# Designing an antibody Fv against redox-active disulfide protein 2

The target is redox-active disulfide protein 2 from a Clostridiales bacterium, or possibly one domain of it.

Target sequence: MEIKVFGPGCARCEALMQKTINVLAELDVAADVEKVSDLNRMAEMGVIATPALAINGKLKCSGRLPSEAEIAEWIRAEAPR

The binder is an antibody Fv, with this starting sequence: VH: EVQLVESGGGLVQPGGSLRLSCAASGYTFSNHSINWVRQAPGKGLEWVGWIIPEDGETTYAADFKRRFTFSLDTSKSTAYLQMNSLRAEDTAVYYCAKSLRITPNSLIGLTVWGQGTLVTVSS VL: DIQMTQSPSSLSASVGDRVTITCSASQDIGDNLNWYQQKPGKAPKVLIYFASYIRSGVPSRFSGSGSGTDFTLTISSLQPEDFATYYCQQNYSTPFTFGQGTKVEIK

This is the structural model for those sequences.
């Protein structure tokens, strides 16, 4: 599972990273988690508002901080059967 | 529910051997590392080493690598710690604990611990 | 090997006190630092990952800070259930060494 957290390193972007790691730990799901702060990479992914979260190349959230429950739903949906 | 259960502790004489088991349940065994951590009575925590079930790769803290061997039975979701040439200073509670991989080169800390099993090395 | 040094080794405190525990690494470990709580007769449990990420279900009075070599665990208002021994651990490189522990006792 590949997860990308997009943002320039602001407090809300760090909060999204913390929530994501907490959800992965609670669900016991291994993942490659990357923080993406390069503007060109964000543009290539279609990210115009931060913080943003993508799972397996699919943008799940942009321009807001999701709840841990929302992140858990998205991770479960992407997990292998 | 993710669980780790240690077994196989007991009393052993100096120079003896003992094999500890760590039975895992509630998760995909191959996706994580199994760590061994010990705690001597009244002392702090000491990392012994780890094994990665996916490929069987092992790493030991230097003090243990000649006397302790990790192994797996993936069909039983069980990790083993073989301890040889035991000494009085090996007396401790032995824990198994799992970590979760979050980046190619980084792990979350030990998120799930077993209850521990006591090993006593005494005449 | 990376050495982890905790301070203090023990402290006495009253309910409601702010408690601060420090952990110093012998080299730069970035934010690869975990904090554990252990109560007598129990296995440790992780409170904080990556120096500052608080595990779900851990009370908000716990916080972690620091990067590089110097790290701090803070309990903003100590509660009766917080009397325990606390350990830091680096997971930057093997062996993943622990600090010697800090025992928090009732005054």
């Amino acid at each position: 599972m590949e997860i990308k957290v997009f943002g320039p390193g602001c407090a809300r972007c760090e909060a999204l990273m913390q929530k994501t790691i907490n959800v992965l730990a609670e669900l016991d799901v291994a993942a490659d988690v990357e923080k993406v702060s390069d503007l060109n990479r964000m543009a290539e992914m279609g990210v115009i508002a931060t913080p943003a979260l993508a799972i397996n190349g699919k943008l799940k959230c942009s321009g807001r901080l999701p709840s841990e429950a929302e992140i858990a739903e998205w991770i479960r949906a992407e997990a292998p059967r | 529910e993710v669980q780790l259960v240690e077994s196989g502790g007991g009393l052993v004489q100096p120079g003896g051997s003992l094999r500890l088991s760590c039975a895992a349940s509630g998760y995909t065994f191959s996706n994580h590392s199994i760590n061994w951590v010990r705690q001597a009575p009244g002392k702090g925590l000491e990392w012994v080493g780890w094994i990665i079930p996916e490929d069987g790769e092992t790493t030991y803290a230097a003090d243990f690598k000649r006397r302790f061997t990790f192994s797996l039975d993936t069909s039983k979701s069980t990790a083993y710690l073989q301890m040889n040439s035991l000494r009085a200073e090996d007396t401790a509670v032995y824990y198994c604990a799992k970590s979760l991989r979050i980046t190619p080169n980084s792990l979350i800390g030990l998120t799930v611990w077993g209850q521990g099993t006591l090993v006593t090395v005494s005449s | 090997d990376i050495q982890m040094t905790q301070s203090p080794s023990s402290l006495s405190a009253s309910v409601g006190d702010r408690v601060t525990i420090t952990c110093s690494a012998s080299q730069d470990i970035g934010d690869n630092l975990n904090w554990y709580q252990q109560k007598p007769g129990k296995a440790p449990k992780v409170l904080i990952y990556f120096a500052s990420y608080i595990r779900s279900g851990v009370p908000s009075r716990f916080s972690g800070s620091g990067s590089g070599t110097d790290f701090t665990l803070t309990i903003s208002s100590l509660q009766p259930e917080d009397f325990a021994t606390y350990y830091c651990q680096q997971n930057y490189s093997t062996p993943f060494t622990f600090g010697q522990g800090t025992k928090v006792e009732i005054k």

Residues are numbered sequentially along each chain, not by an antibody convention. The target's site runs along a helix from Glu14 to Leu27, through a loop from Asp28 to Ala31, and into a strand bearing Asp32 and Val33, with Glu68 nearby. It combines a hydrophobic patch (Ile21, Leu24 and Val33) with several acidic side chains.

All structures and binding outcomes here are predicted from computer models of the complex, not measured. Each step makes one or more substitutions in the running best and is compared with it.

## Step 1: heavy-chain Ile102Arg, light-chain Arg55Gln

Heavy-chain Ile102, in CDR-H3, lies against target Ile21, Leu24 and Val33 and shares a backbone hydrogen bond with Val33. Light-chain Arg55, in CDR-L2, forms a salt bridge with target Glu26.

The variant is inferior by the score, so the starting design stays. It cannot be placed reliably on the target. Putting a charge on the hydrophobic patch may be costly, as may losing the salt bridge.

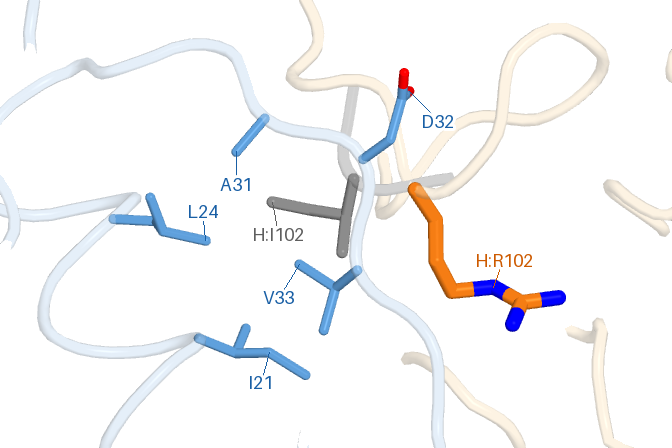
Heavy-chain Ile102Arg by target Ile21, Leu24 and Val33, with the old side chain gray, the new one orange and target residues blue. Only one of the repeated predictions is pictured each time, with dashes for its possible hydrogen bonds; a bond that most other predictions lack is treated as absent in the text.

## Step 2: heavy-chain Ile108Val, light-chain Tyr53Leu and Ser56Phe

Heavy-chain Ile108, in CDR-H3, touches target Ile21 and Ala25. In CDR-L2, light-chain Tyr53 hydrogen-bonds to target Glu14 and covers Met17, Gln18 and Ile21, while light-chain Ser56 touches target Glu26 and hydrogen-bonds to Glu68.

These substitutions are expected to reduce affinity and are dropped. The new contacts are uncertain, but two hydrogen-bonding hydroxyls disappear, which may contribute.

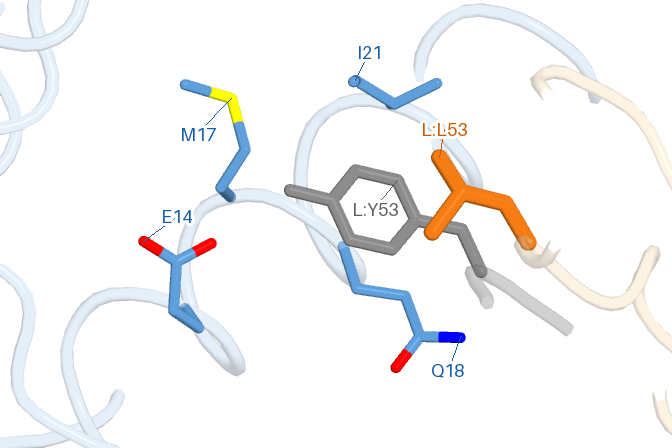
Light-chain Tyr53Leu by target Glu14, Met17, Gln18 and Ile21.

## Step 3: heavy-chain His32Asn and Thr103Ser

Heavy-chain His32, in CDR-H1, rests against target Asp28 and hydrogen-bonds to it. Heavy-chain Thr103, in CDR-H3, only grazes target Ala31, Asp32 and Val33.

The pair is superior by the score and becomes the running best. Asparagine keeps the hydrogen bond, and serine remains peripheral. Heavy-chain Ile102 and Pro104 lose their packing against target Leu24 and Asp32, respectively, so the contacts do not explain the gain.

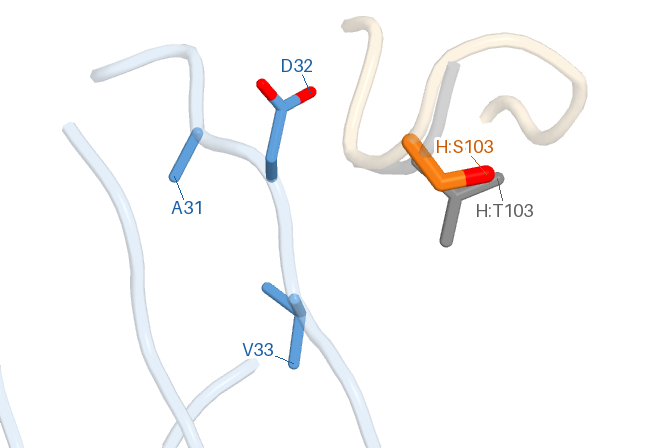
Heavy-chain Thr103Ser by target Ala31, Asp32 and Val33.

## Step 4: heavy-chain Leu100Gly and Ser103Asp

In CDR-H3, heavy-chain Leu100 sits against target Leu24, Asp28, Val29 and Ala30, and heavy-chain Ser103 brushes the strand.

This variant is expected to be a much weaker binder and is discarded. It has no dependable modeled position. Glycine probably sacrifices packing and loosens the loop, while aspartate may repel target Asp32.

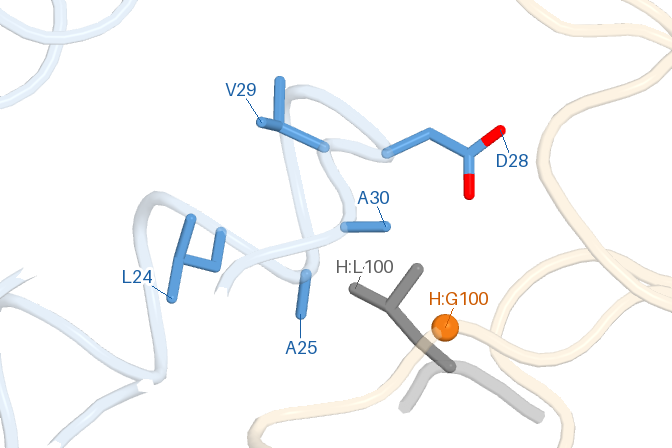
Heavy-chain Leu100Gly by target Leu24, Asp28, Val29 and Ala30.

## Step 5: heavy-chain Leu100Ala, light-chain Ser52Tyr and Ile54His

Heavy-chain Leu100 still lies against the target's loop. In CDR-L2, light-chain Ser52 skims target Gln18, and the backbone of light-chain Ile54 hydrogen-bonds to target Gln18 and Asn22.

By the score, the result is far inferior, and it is not kept. Its placement is unresolved. Shortening the leucine is again a plausible cause, although neither step isolates it.

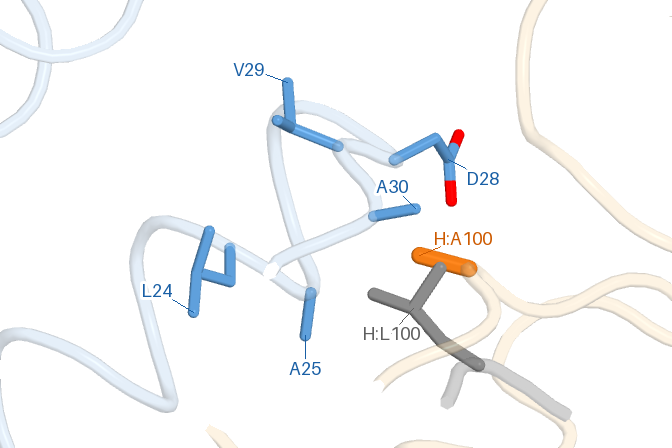
Heavy-chain Leu100Ala by target Leu24, Asp28, Val29 and Ala30.

## Step 6: light-chain Tyr53Asp

Light-chain Tyr53 lays its ring across target Met17, Gln18 and Ile21 and hydrogen-bonds to Glu14.

The substitution is expected to reduce affinity greatly, leaving the running best unchanged. No trustworthy complex emerges. Aspartate is probably too small to cover the helix, and it would bring a negative charge near target Glu14.

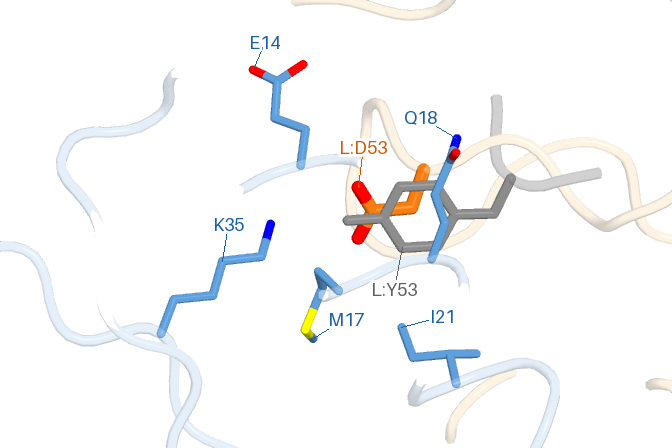
Light-chain Tyr53Asp by target Glu14, Met17, Gln18 and Ile21.

## Step 7: heavy-chain Phe29Arg

Heavy-chain Phe29, in CDR-H1, has no consistent contact with the target.

The variant is expected to be a stronger binder and is carried forward. Arginine makes no lasting contact either. Longer-range attraction to the acidic site is possible, but the contacts offer no explanation.

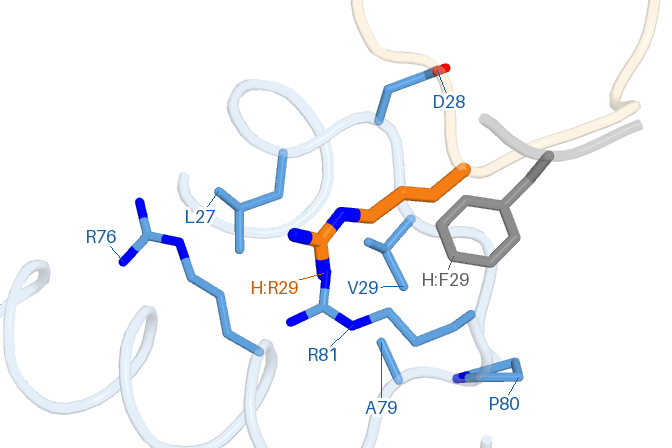
Heavy-chain Phe29Arg with target Leu27, Asp28 and Pro80.

## Step 8: heavy-chain Thr28Tyr and Arg29Tyr, light-chain Ile54Tyr

In CDR-H1, heavy-chain Thr28 grazes target Asp28, while heavy-chain Arg29 has no regular partner. Light-chain Ile54 bonds through its backbone to target Gln18 and Asn22.

Expected affinity is about the same, and the running best stands. Light-chain Tyr54 keeps the backbone bonds, which need no particular side chain. Heavy-chain Tyr28 makes no stable contact, and heavy-chain Tyr29 just reaches target Pro80. Heavy-chain Leu100 gains packing against target Ala25, and light-chain Arg55 gains hydrogen bonds to target Asn22, without net benefit.

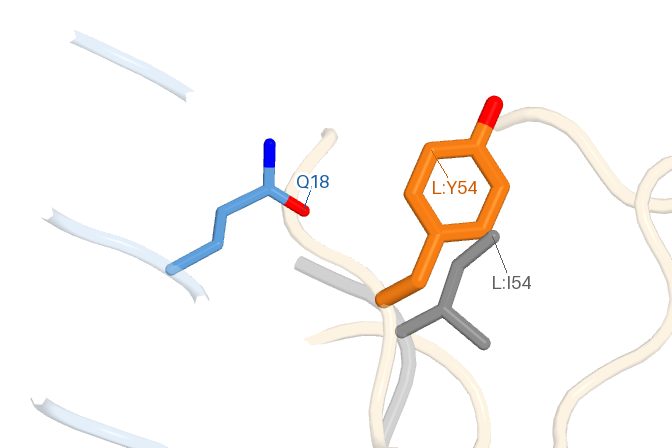
Light-chain Ile54Tyr by target Gln18.

## Step 9: heavy-chain Ile102Phe

Heavy-chain Ile102 now touches target Ile21 and pairs with the backbone of Val33.

Phenylalanine is expected to enhance affinity and joins the running best. It keeps the backbone bond and spans target Ile21, Leu24 and Val33, so the larger ring probably fills the hydrophobic patch better. Meanwhile, heavy-chain Leu100 loses contact with target Leu24, and light-chain Ser56 gains a backbone hydrogen bond to target Asn22.

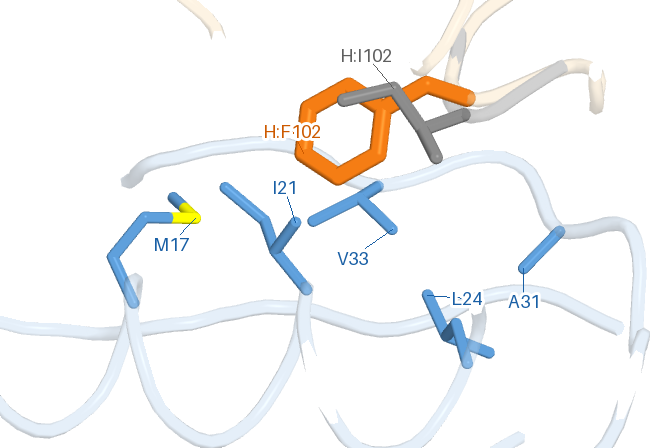
Heavy-chain Ile102Phe by target Ile21, Leu24 and Val33.

## Step 10: heavy-chain Lys98Leu, light-chain Ser56Gly

Heavy-chain Lys98, in CDR-H3, forms a salt bridge with target Asp28. Light-chain Ser56 hydrogen-bonds to target Asn22 and Glu68.

The pair is far inferior by the score and is rejected. Its binding geometry is uncertain. Leucine cannot form the salt bridge and glycine lacks the hydroxyl, so either loss could matter.

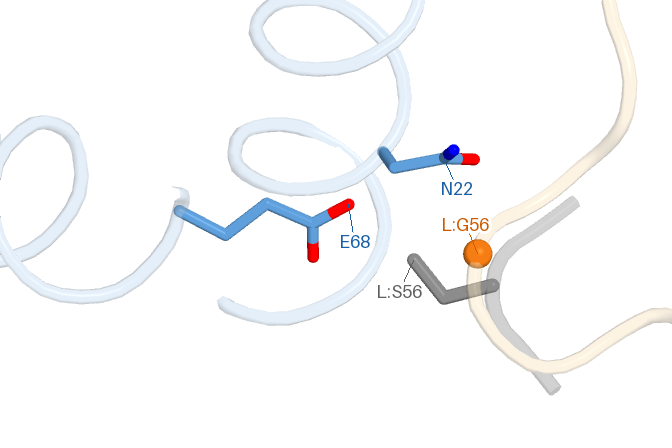
Light-chain Ser56Gly, overlaid on the earlier design's pose, by target Asn22 and Glu68.

## Step 11: heavy-chain Pro53Ala

Heavy-chain Pro53, in CDR-H2, makes no sustained contact with the target.

The variant is comparable by the score and is not adopted. Alanine also stays out of the interface, which likely explains the indifference.

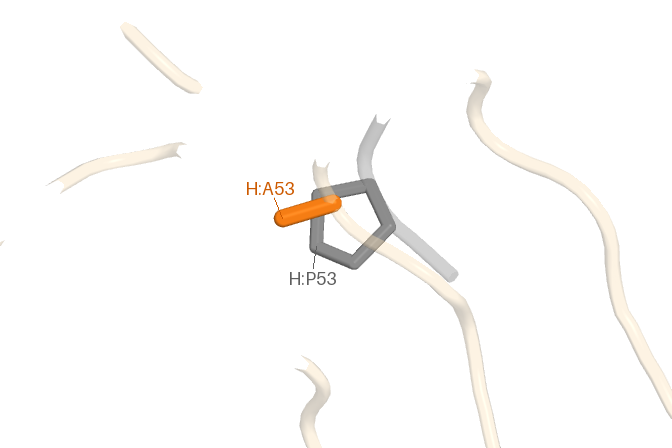
Heavy-chain Pro53Ala, with no target residue near enough to draw.

## Step 12: light-chain Ser52Gln

Light-chain Ser52 lies at the edge of the site, just reaching target Gln18.

Predicted affinity hardly changes, so the running best remains. The longer glutamine also brushes target Glu14, apparently too lightly to matter.

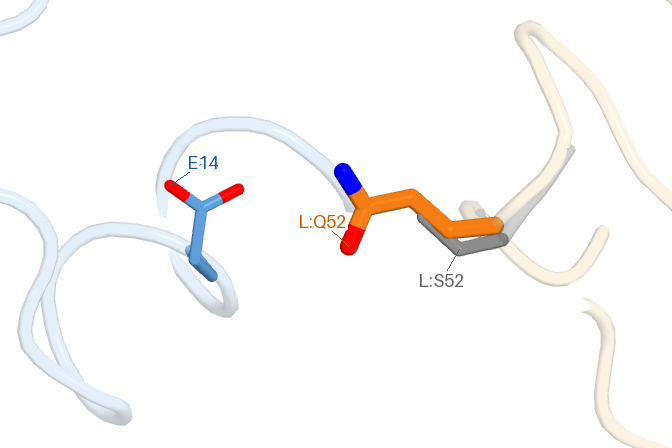
Light-chain Ser52Gln by target Glu14.

## Step 13: heavy-chain Arg101Lys, Ser103Arg and Ile108Val

In CDR-H3, heavy-chain Arg101 pairs with the backbone of target Ala31 and forms a salt bridge with Asp32. Heavy-chain Ser103 skims the same stretch, and heavy-chain Ile108 rests on target Ile21 and Leu24.

A weaker binder is expected, and the set is dropped. Lysine preserves both interactions, and the new arginine stays peripheral. However, valine loses steady contact, and light-chain Phe50 comes away from target Ile21. Thinner hydrophobic packing is a likely, though unisolated, cause.

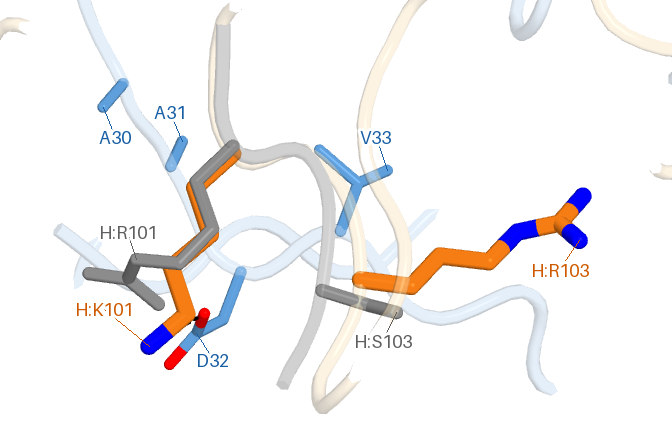
Heavy-chain Arg101Lys and Ser103Arg by target Ala31, Asp32 and Val33.

## Step 14: heavy-chain Pro53Ala, light-chain Gly30Ser and Ile54Leu

Neither heavy-chain Pro53 nor light-chain Gly30, in CDR-L1, regularly touches the target. Light-chain Ile54 makes its backbone bonds to target Gln18 and Asn22.

The combination is superior by the score, and all three substitutions are kept. Leucine retains those bonds, the other two remain outside the interface, and light-chain Ser56 loses a side-chain hydrogen bond to target Asn22. These contacts leave the gain unexplained.

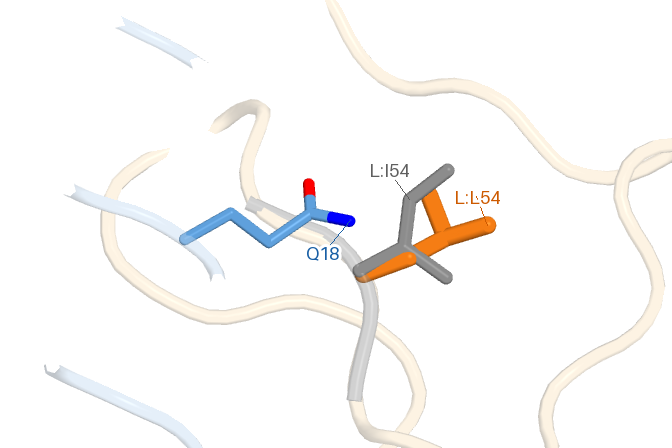
Light-chain Ile54Leu by target Gln18.

## Step 15: heavy-chain Tyr27Pro, light-chain Ser52Gln and Asn91Gln

Heavy-chain Tyr27, in CDR-H1, grazes target Asp28, as light-chain Ser52 does target Gln18. Light-chain Asn91, in CDR-L3, has no stable target contact.

Together they are expected to enhance affinity, giving a new running best. Proline lightly touches target Leu27, light-chain Gln52 brushes target Glu14 and Gln18, and light-chain Gln91 gains no partner. No clear new interaction accounts for the result, though loop shape might.

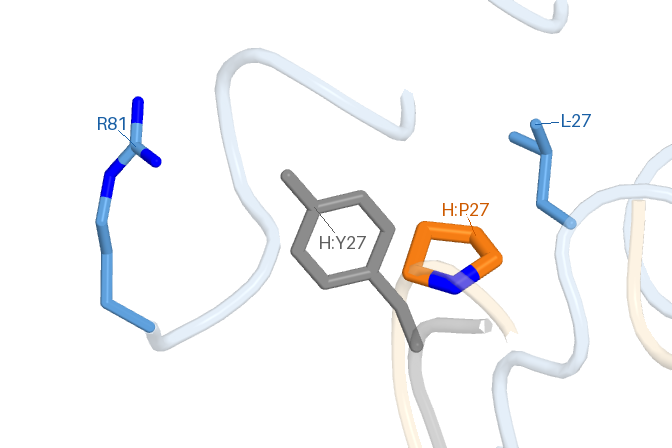
Heavy-chain Tyr27Pro by target Leu27 and Arg81.

## Step 16: heavy-chain Leu100Trp, light-chain Tyr53Thr and Leu54Ile

Heavy-chain Leu100 contacts target Asp28 and Val29. Light-chain Tyr53 covers the helix and bonds to target Glu14, while light-chain Leu54 supplies backbone bonds to target Gln18 and Asn22.

The variant is expected to be a far weaker binder and is set aside. It cannot be positioned with confidence. Tryptophan may crowd the loop, and threonine is probably too short to replace the tyrosine ring.

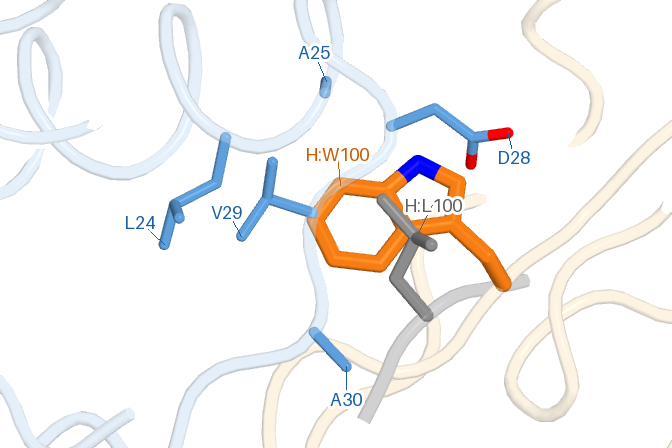
Heavy-chain Leu100Trp by target Leu24, Asp28 and Val29.

## Step 17: light-chain Tyr53Arg

Light-chain Tyr53 lies against target Glu14, Met17, Gln18 and Ile21, hydrogen-bonding to Glu14.

Arginine is far inferior by the score, so tyrosine stays. The new residue forms a salt bridge with target Glu14 but loses packing against Glu14 and Met17. Hydrogen bonds from light-chain Leu54 to target Asn22 and from light-chain Ser56 to target Glu68 also vanish. Complementary charge apparently cannot make up for the ring's fit.

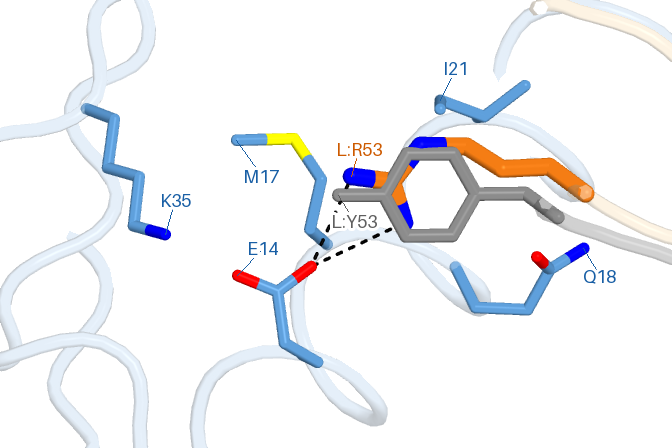
Light-chain Tyr53Arg by target Glu14, Met17, Gln18 and Ile21.

## Step 18: heavy-chain Arg29Phe, Ile52Asp and Ser99Ala

Heavy-chain Arg29 now just reaches target Asp28. Heavy-chain Ile52, in CDR-H2, and Ser99, in CDR-H3, have no persistent target contact.

The set is expected to reduce affinity and is not retained. None of the new residues steadily engages the target, so the contacts say little. The result agrees with the preference for arginine in step 7, but the other substitutions may contribute.

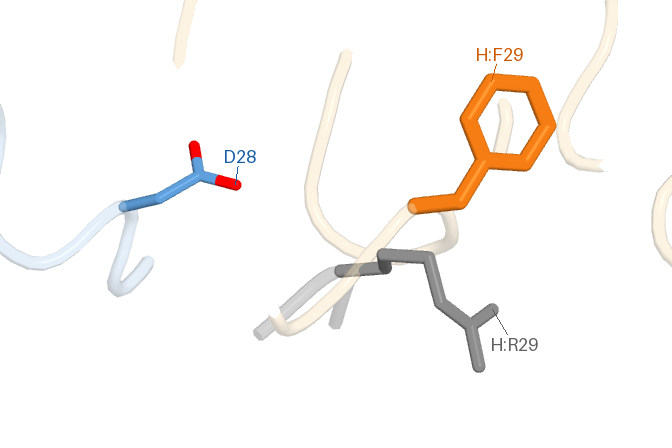
Heavy-chain Arg29Phe by target Asp28.

## The final design

The best design overall comes from step 15: VH: EVQLVESGGGLVQPGGSLRLSCAASGPTRSNNSINWVRQAPGKGLEWVGWIIAEDGETTYAADFKRRFTFSLDTSKSTAYLQMNSLRAEDTAVYYCAKSLRFSPNSLIGLTVWGQGTLVTVSS VL: DIQMTQSPSSLSASVGDRVTITCSASQDISDNLNWYQQKPGKAPKVLIYFAQYLRSGVPSRFSGSGSGTDFTLTISSLQPEDFATYYCQQQYSTPFTFGQGTKVEIK

It carries heavy-chain Tyr27Pro, Phe29Arg, His32Asn, Pro53Ala, Ile102Phe and Thr103Ser, with light-chain Gly30Ser, Ser52Gln, Ile54Leu and Asn91Gln. It is far superior to the start by the score, and its interface is predicted with confidence.

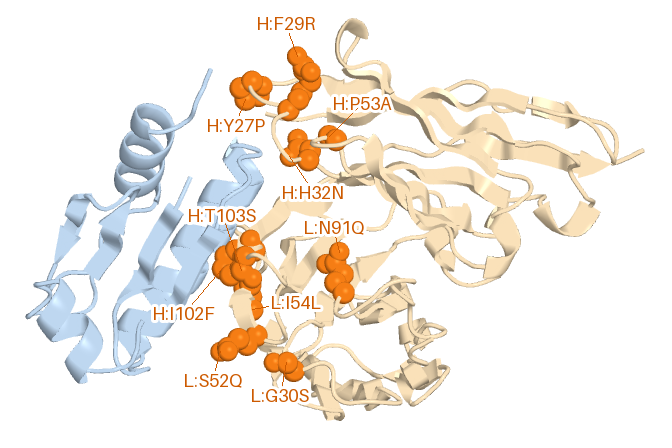
The final complex, with the target pale blue, the binder pale orange and side chains that differ from the start as orange spheres.

## What this target wants from a binder

The predictions favor broad hydrophobic cover around target Ile21. Single substitutions give the clearest evidence: heavy-chain Phe102 is preferred to isoleucine, and light-chain Tyr53 is strongly preferred to aspartate or arginine. Combined substitutions suggest keeping the medium-sized aliphatic side chains of heavy-chain Leu100 and Ile108.

Around this core, the favored models give the target's acids polar partners: heavy-chain Lys98 and Asn32 for target Asp28, heavy-chain Arg101 for target Asp32, and light-chain Ser56 for target Glu68. Backbone hydrogen bonds join CDR-H3 to target Ala31 and Val33, and light-chain Leu54 to target Gln18 and Asn22. Heavy-chain Arg29 is also favored over phenylalanine, despite little direct contact.

The predictions argue against putting charges in place of the aromatic contacts, shrinking the aliphatic ones or adding bulk at heavy-chain Leu100, and stripping the acids of their partners. Apart from light-chain Tyr53, these cautions rest on substitutions made together.